User: The target is a bacterial cytochrome.

Target sequence: MAKTLIAVIGAGEGADIASMALAEALGKAIAEQGWILVTGGRNVGIMEAVHRGAKQIPDSVTVGILPSRNTPASPFVDIPIVTDMGNARNNVIVLSAKVIIACGDGGPGTVSEIALALKSEKPVILLGASQAFIHFFQSLGKERIFVASSPEHAIELVKQWIKNQK

Starting minibinder: SRLEKAIELFEEFLEALKKKDFEKAEEIKEEFEELGYEFLVDVAEVLIDSVKKAKEVDEEEFEQYREVMIEKIIEYDKQQ

This is the structural model for those sequences.
Amino acid sequence: MAKTLIAVIGAGEGADIASMALAEALGKAIAEQGWILVTGGRNVGIMEAVHRGAKQIPDSVTVGILPSRNTPASPFVDIPIVTDMGNARNNVIVLSAKVIIACGDGGPGTVSEIALALKSEKPVILLGASQAFIHFFQSLGKERIFVASSPEHAIELVKQWIKNQK
Amino acid sequence: SRLEKAIELFEEFLEALKKKDFEKAEEIKEEFEELGYEFLVDVAEVLIDSVKKAKEVDEEEFEQYREVMIEKIIEYDKQQ
Repeated sequence: MAKTLIAVIGAGEGADIASMALAEALGKAIAEQGWILVTGGRNVGIMEAVHRGAKQIPDSVTVGILPSRNTPASPFVDIPIVTDMGNARNNVIVLSAKVIIACGDGGPGTVSEIALALKSEKPVILLGASQAFIHFFQSLGKERIFVASSPEHAIELVKQWIKNQK
Repeated sequence: SRLEKAIELFEEFLEALKKKDFEKAEEIKEEFEELGYEFLVDVAEVLIDSVKKAKEVDEEEFEQYREVMIEKIIEYDKQQ
């Protein structure tokens, strides 16, 4: 049986405490569904927080798509995929996932990843974003952009999307 | 400076899109990459597609695009 991959993206070094707390709760919630979490795999910011949350669930599986052969993976990554592609590896993250969840107001890298997702007609859920960020992406991505009020709401939006793809 | 040029190019990019001058917008998109602002290339592609599909230019949307993206361009420059 093929497992569902859910990507989580967000700020690295610049992530704030509130966004990291949301990411940790989100990671746990994803793992509770039996879904596979995929990120950029680095031990920083949203990537680290969401993997840490997922690993609270026994038998969870987490995937990290690493930018270079010399980038150490977060210790909460079960399956490191080494690309040596730098930022180009973001396509692997986005294209492999059924749904992309952006946690917090990300930086330029997050904005680029959301753009890649929209180009590929992938749904993007915004969790913990400012109103300016929400408005920007809703204008840009229209029906492919969803806004979650909580990690639990994000899970419900994922379920609704998957159900509607049948 | 490189930052000042990136901001100027992005504003020119938005003006080209308002006029639906997609040939000019594509040229500026390539200048983003040459200038080292690769993250703008993906955003520019989505913006071009969105404006091609839109019936009318929405000035409020374009002001939002400018405000958010100038902040990200500045943030990107600081990370270099």

Reply: Every structure and binding effect described here is a computational prediction, not a measurement.

User: What happens with glutamine in place of the binder's Phe39 and alanine in place of Tyr76?

Reply: This trial is predicted to diminish binding greatly. The original rings, on helices 3 and 4, both rest against the target's Pro108, and without them the binder cannot be placed reliably. Aromatic faces suit proline, so losing that cover probably matters.

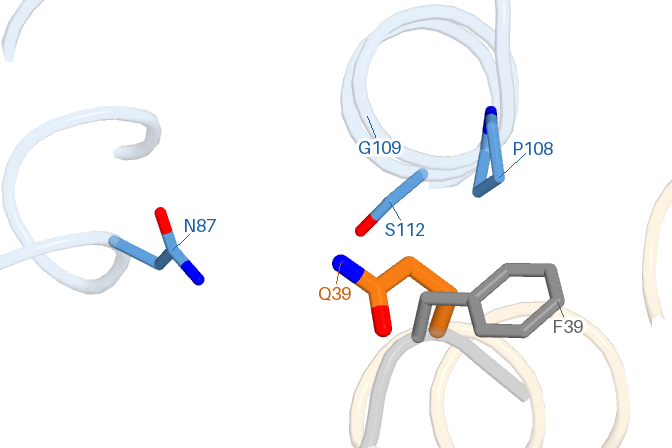
Glutamine (orange) in place of Phe39 (gray), overlaid on the earlier pose, with target residues including Pro108 and Ser112 in blue. In every panel, a dashed line is a polar contact in that particular model; the text follows the consensus of the predictions, so the two can differ.

User: And phenylalanine in place of Lys72, with methionine in place of Glu75?

Reply: The pair is predicted to be very harmful. From helix 4, Lys72 hydrogen-bonds to the target's Gly106 backbone, while Glu75 touches its Pro108. No dependable arrangement emerges for the variant, perhaps partly because phenylalanine's side chain cannot donate that bond.

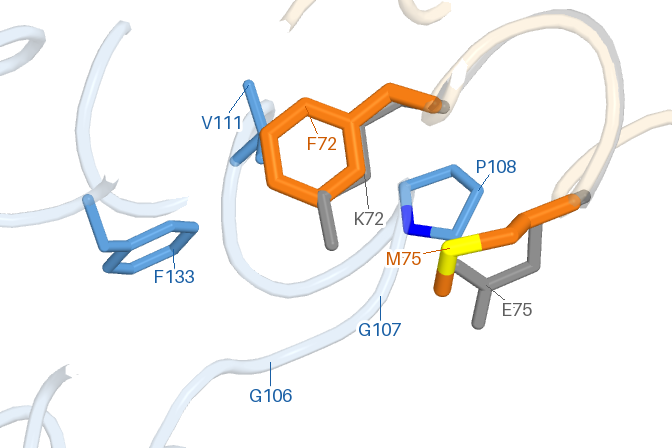
Phenylalanine and methionine in place of Lys72 and Glu75, overlaid on the earlier pose beside target Gly106 and Pro108.

User: What about phenylalanine in place of Val43, valine in place of Tyr65 and leucine in place of Lys72?

Reply: Together they are predicted to diminish binding sharply. The binder sits differently: position 65 leaves the target's Phe136, which the new Phe43 now meets, and position 72 trades its backbone bond for the target's Ala115 and Leu140. No single replacement can be blamed.

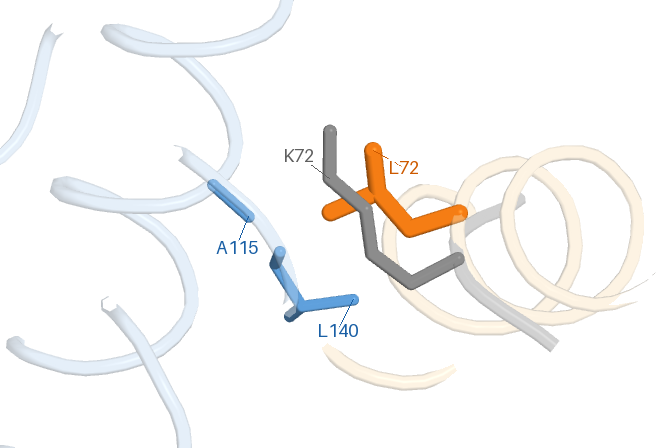
Leucine in place of Lys72, with the old binder overlaid, beside target Ala115 and Leu140.

User: How about arginine in place of Lys20 and leucine in place of Tyr65?

Reply: This trial is predicted to be very harmful. The binder shifts, and position 65 exchanges the target's Phe136 and Ser139 for its Val111. Loop position 20 makes no lasting contact either way, so the missing ring on helix 4 is the likelier cause.

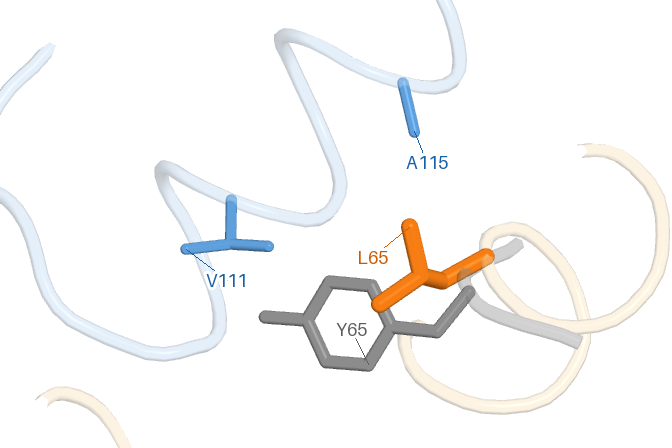
Leucine in place of Tyr65, with the old binder overlaid, beside target Val111 and Ala115.

User: What do tyrosine in place of Glu45 and phenylalanine in place of Val46 do?

Reply: They are predicted to diminish binding greatly. Both helix 3 positions keep their neighbours, but the target's Lys119 loses its salt bridges to the binder's Glu45 and Asp42. Extra packing elsewhere apparently cannot replace that charge pairing.

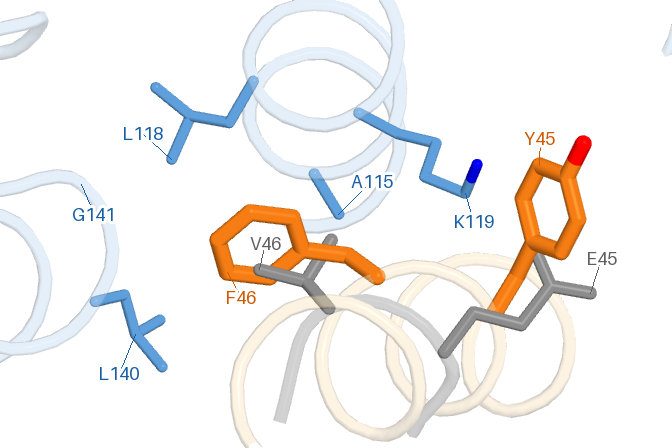
Tyrosine and phenylalanine in place of Glu45 and Val46, with target Ala115, Leu118, Lys119 and Leu140.

User: And histidine in place of Ser50?

Reply: That replacement is predicted to boost binding, and the variant displaces the starting design as the incumbent. On helix 3, serine hardly reaches the target's Ser139 and Leu140, whereas histidine hydrogen-bonds to the former's backbone and leans on the latter. Its longer reach seems to outweigh a lost salt bridge between binder Glu61 and target Lys142.

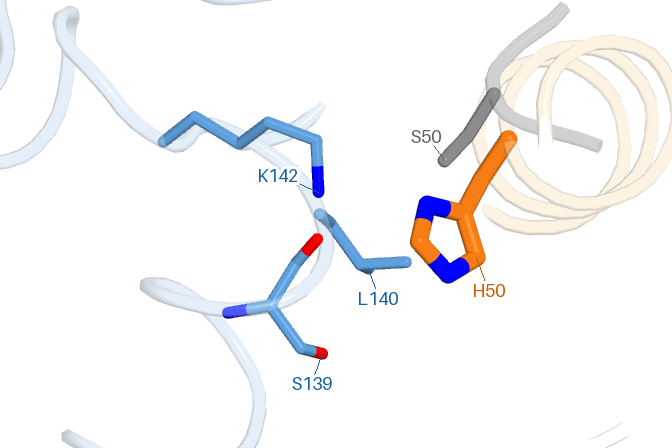
Histidine in place of Ser50, with target Ser139, Leu140 and Lys142.

User: What about arginine in place of Gln64?

Reply: It is predicted to be harmless but no improvement, so the incumbent stays. This helix 4 position keeps touching the target's His135 and gives up a hydrogen bond to its Ala132 backbone, suggesting that the bond contributes little.

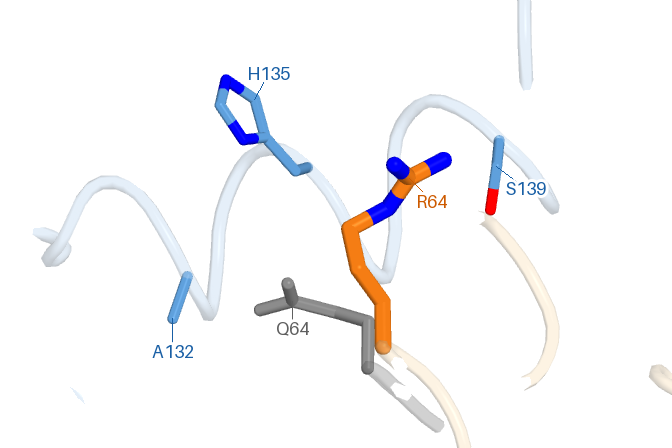
Arginine in place of Gln64, with target Ala132 and His135.

User: What follows from isoleucine in place of Val43 and phenylalanine in place of His50?

Reply: The combination is predicted to be harmful. The binder reorients, taking Phe50 to the target's Pro108 region and position 43 from the target's Val111 to its Phe133 and Phe136. Phenylalanine cannot reproduce histidine's hydrogen bond, which may encourage the move.

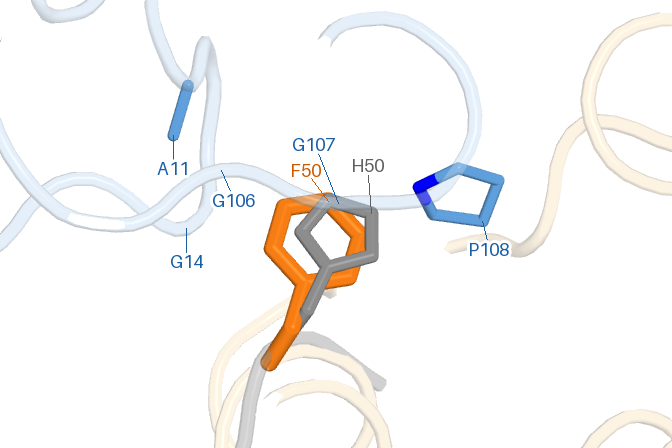
Phenylalanine in place of His50, with the old binder overlaid, beside target Ala11, Gly106 and Pro108.

User: And arginine in place of Tyr65, with tryptophan in place of Met69?

Reply: These are predicted to diminish binding severely. Both original helix 4 residues lie against the target's Phe136, and the variant finds no convincing placement. A charge and a bulky, rigid ring plausibly fit this nonpolar patch poorly.

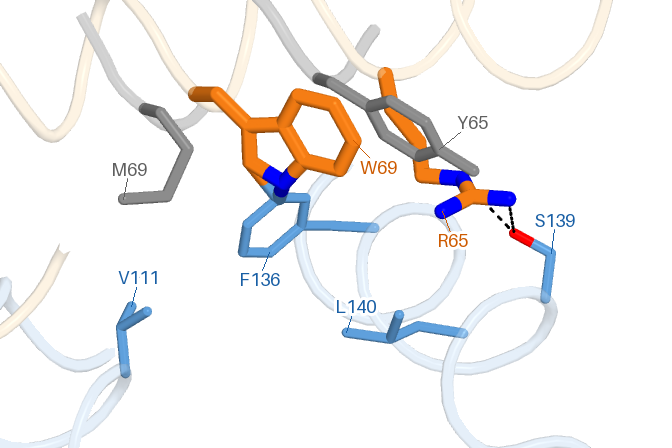
Arginine and tryptophan in place of Tyr65 and Met69, with target Val111, Phe136 and Leu140.

User: How about aspartate in place of Glu45 and phenylalanine in place of Tyr65?

Reply: This trial is predicted to be helpful, and both replacements join the incumbent. The shorter Asp45 preserves the salt bridge to the target's Lys119. Phe65 gives up a hydrogen bond to the target's Ser139 but still covers its Phe136 and Leu140, so the hydroxyl looks dispensable. The binder's Asp42 and Val46 gain packing, hinting at a closer fit, though neither replacement can be credited alone.

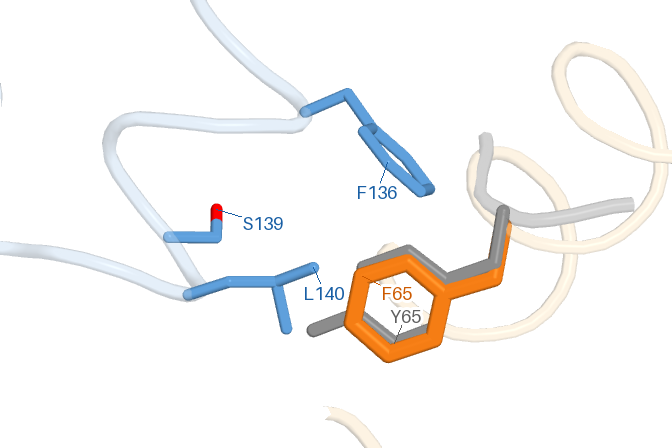
Phenylalanine in place of Tyr65, with target Phe136, Ser139 and Leu140.

User: What do isoleucine in place of Glu61 and arginine in place of Glu75 do?

Reply: They are predicted to diminish binding. On helix 4, position 61 still only grazes the target's Ser139, while Arg75 stays on the target's Pro108 and adds a hydrogen bond to its Gly106 backbone. The contacts do not explain the decline.

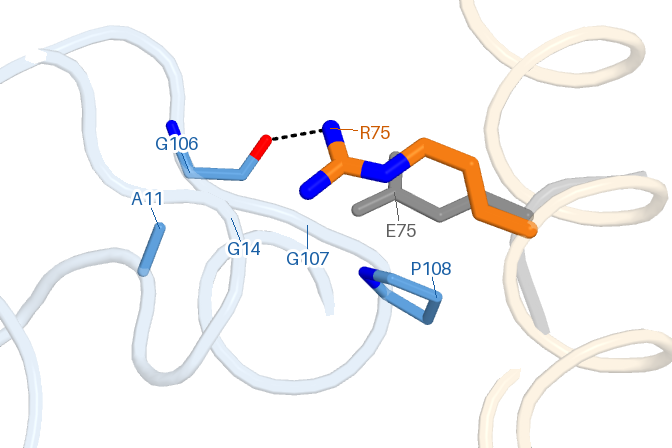
Arginine in place of Glu75, with target Gly106 and Pro108.

User: What about arginine in place of His50, glutamate in place of Gln64 and arginine in place of Lys72?

Reply: The set is predicted to be very harmful. Arg50 keeps histidine's contacts but brings positive charge near the target's Lys142, and Glu64 lacks the incumbent's hydrogen bond to the target's His135. Those costs may outweigh the broader packing of Arg72, which retains its backbone bond.

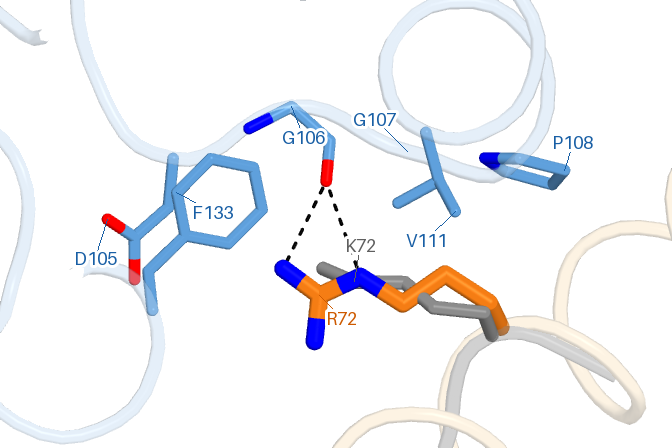
Arginine in place of Lys72, with target Gly106, Pro108, Val111 and Phe133.

User: And isoleucine in place of Val43, phenylalanine in place of Val68 and methionine in place of Gln79?

Reply: Together they are predicted to boost binding, and all three enter the incumbent. On helix 3, Ile43 extends beyond the target's Val111 to its Ala115 and Phe136. On helix 4, Phe68 adds the target's Val111 and Phe133 to its Phe136 contact, and Met79 settles against the target's Pro108, which glutamine only brushes. Larger nonpolar surfaces probably fill the interface better, though their separate shares are unknown.

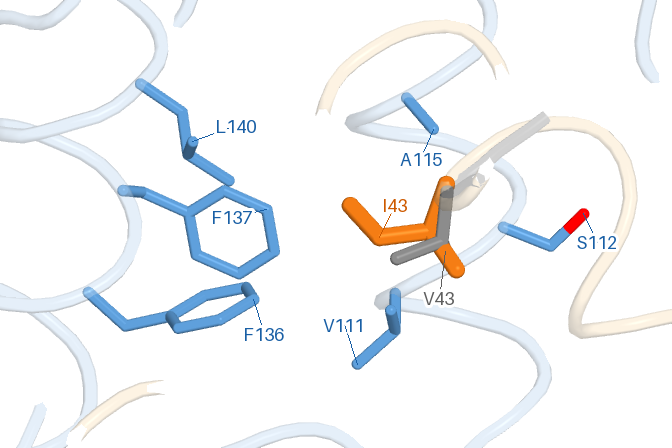
Isoleucine in place of Val43, with target Val111, Ala115 and Phe136.

User: What happens with lysine in place of His50 and serine in place of Lys72?

Reply: That pairing is predicted to be harmful. Lys50 bonds to the target's Ser139 backbone but leaves its Leu140 and approaches its Lys142, where repulsion is likely. The short Ser72 loses the hydrogen bond to the target's Gly106. Either could contribute.

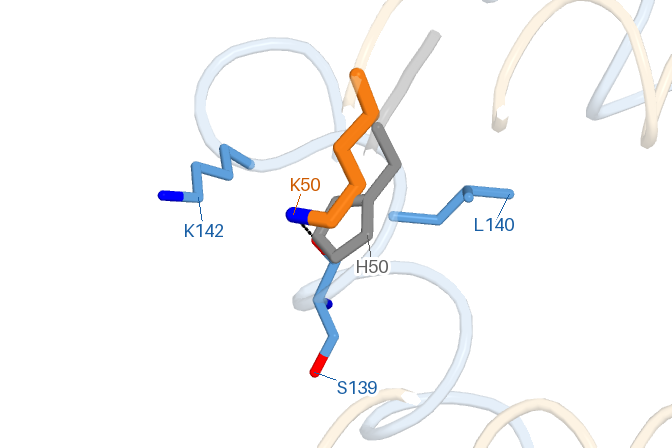
Lysine in place of His50, with target Ser139, Leu140 and Lys142.

User: And aspartate in place of Glu75, with leucine in place of Tyr76?

Reply: This trial is predicted to diminish binding greatly. Both positions leave the target's Pro108 as the binder repositions: Asp75 has no consistent partner, and Leu76 merely skims the target's Leu140. The smaller side chains may be unable to hold the proline.

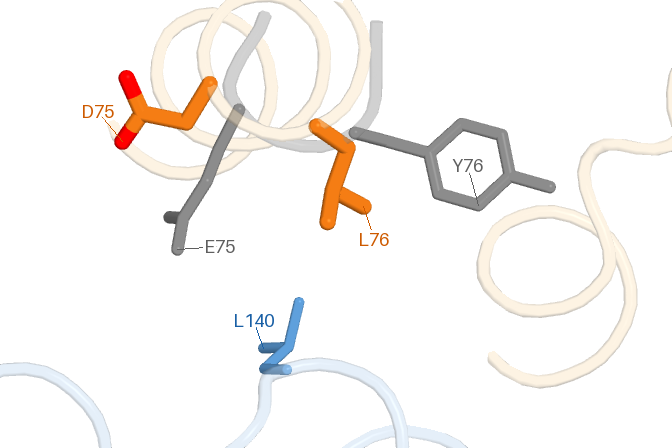
Aspartate and leucine in place of Glu75 and Tyr76, with the old binder overlaid, beside target Leu140.

User: Which design is best overall?

Reply: The incumbent, whose Ile43, Asp45, His50, Phe65, Phe68 and Met79 together are predicted to boost binding greatly over the start.

Its sequence: SRLEKAIELFEEFLEALKKKDFEKAEEIKEEFEELGYEFLVDIADVLIDHVKKAKEVDEEEFEQFREFMIEKIIEYDKMQ

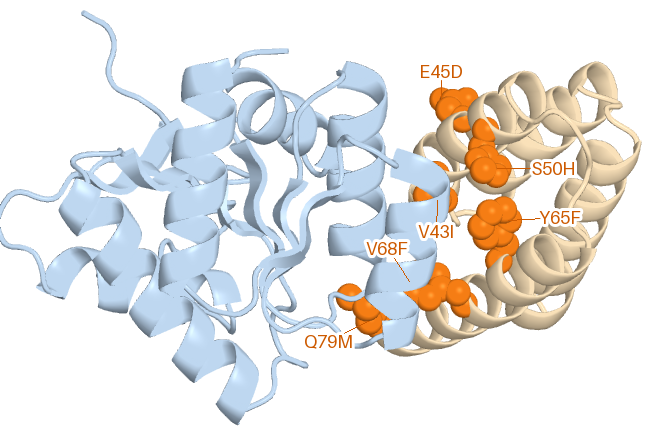
The final complex, with the target pale blue, the binder pale orange and the replaced side chains as orange spheres.

User: What does this target want from a binder?

Reply: The predictions favor a nonpolar face on helices 3 and 4. The binder's aliphatic Ile43, Val46 and Leu47, aromatic Phe65 and Phe68, and flexible Met69 cover the target's Val111, Ala115, Phe133, Phe136 and Leu140. Its Phe39 and Tyr76 rings, with the long Glu75 and Met79, surround the target's Pro108.

Around that face, they favor acids at binder positions 42 and 45 for the target's Lys119, lysine at 72 for its Gly106 backbone, and histidine at 50 beside its Leu140. Position 64 accepts glutamine or arginine.

They disfavor removing the rings at 39, 65 or 76, putting aromatics at 45 and 46, adding positive charge at 50, or losing the long hydrogen-bond donor at 72. Each of those cautions is inferred from replacements made in combination.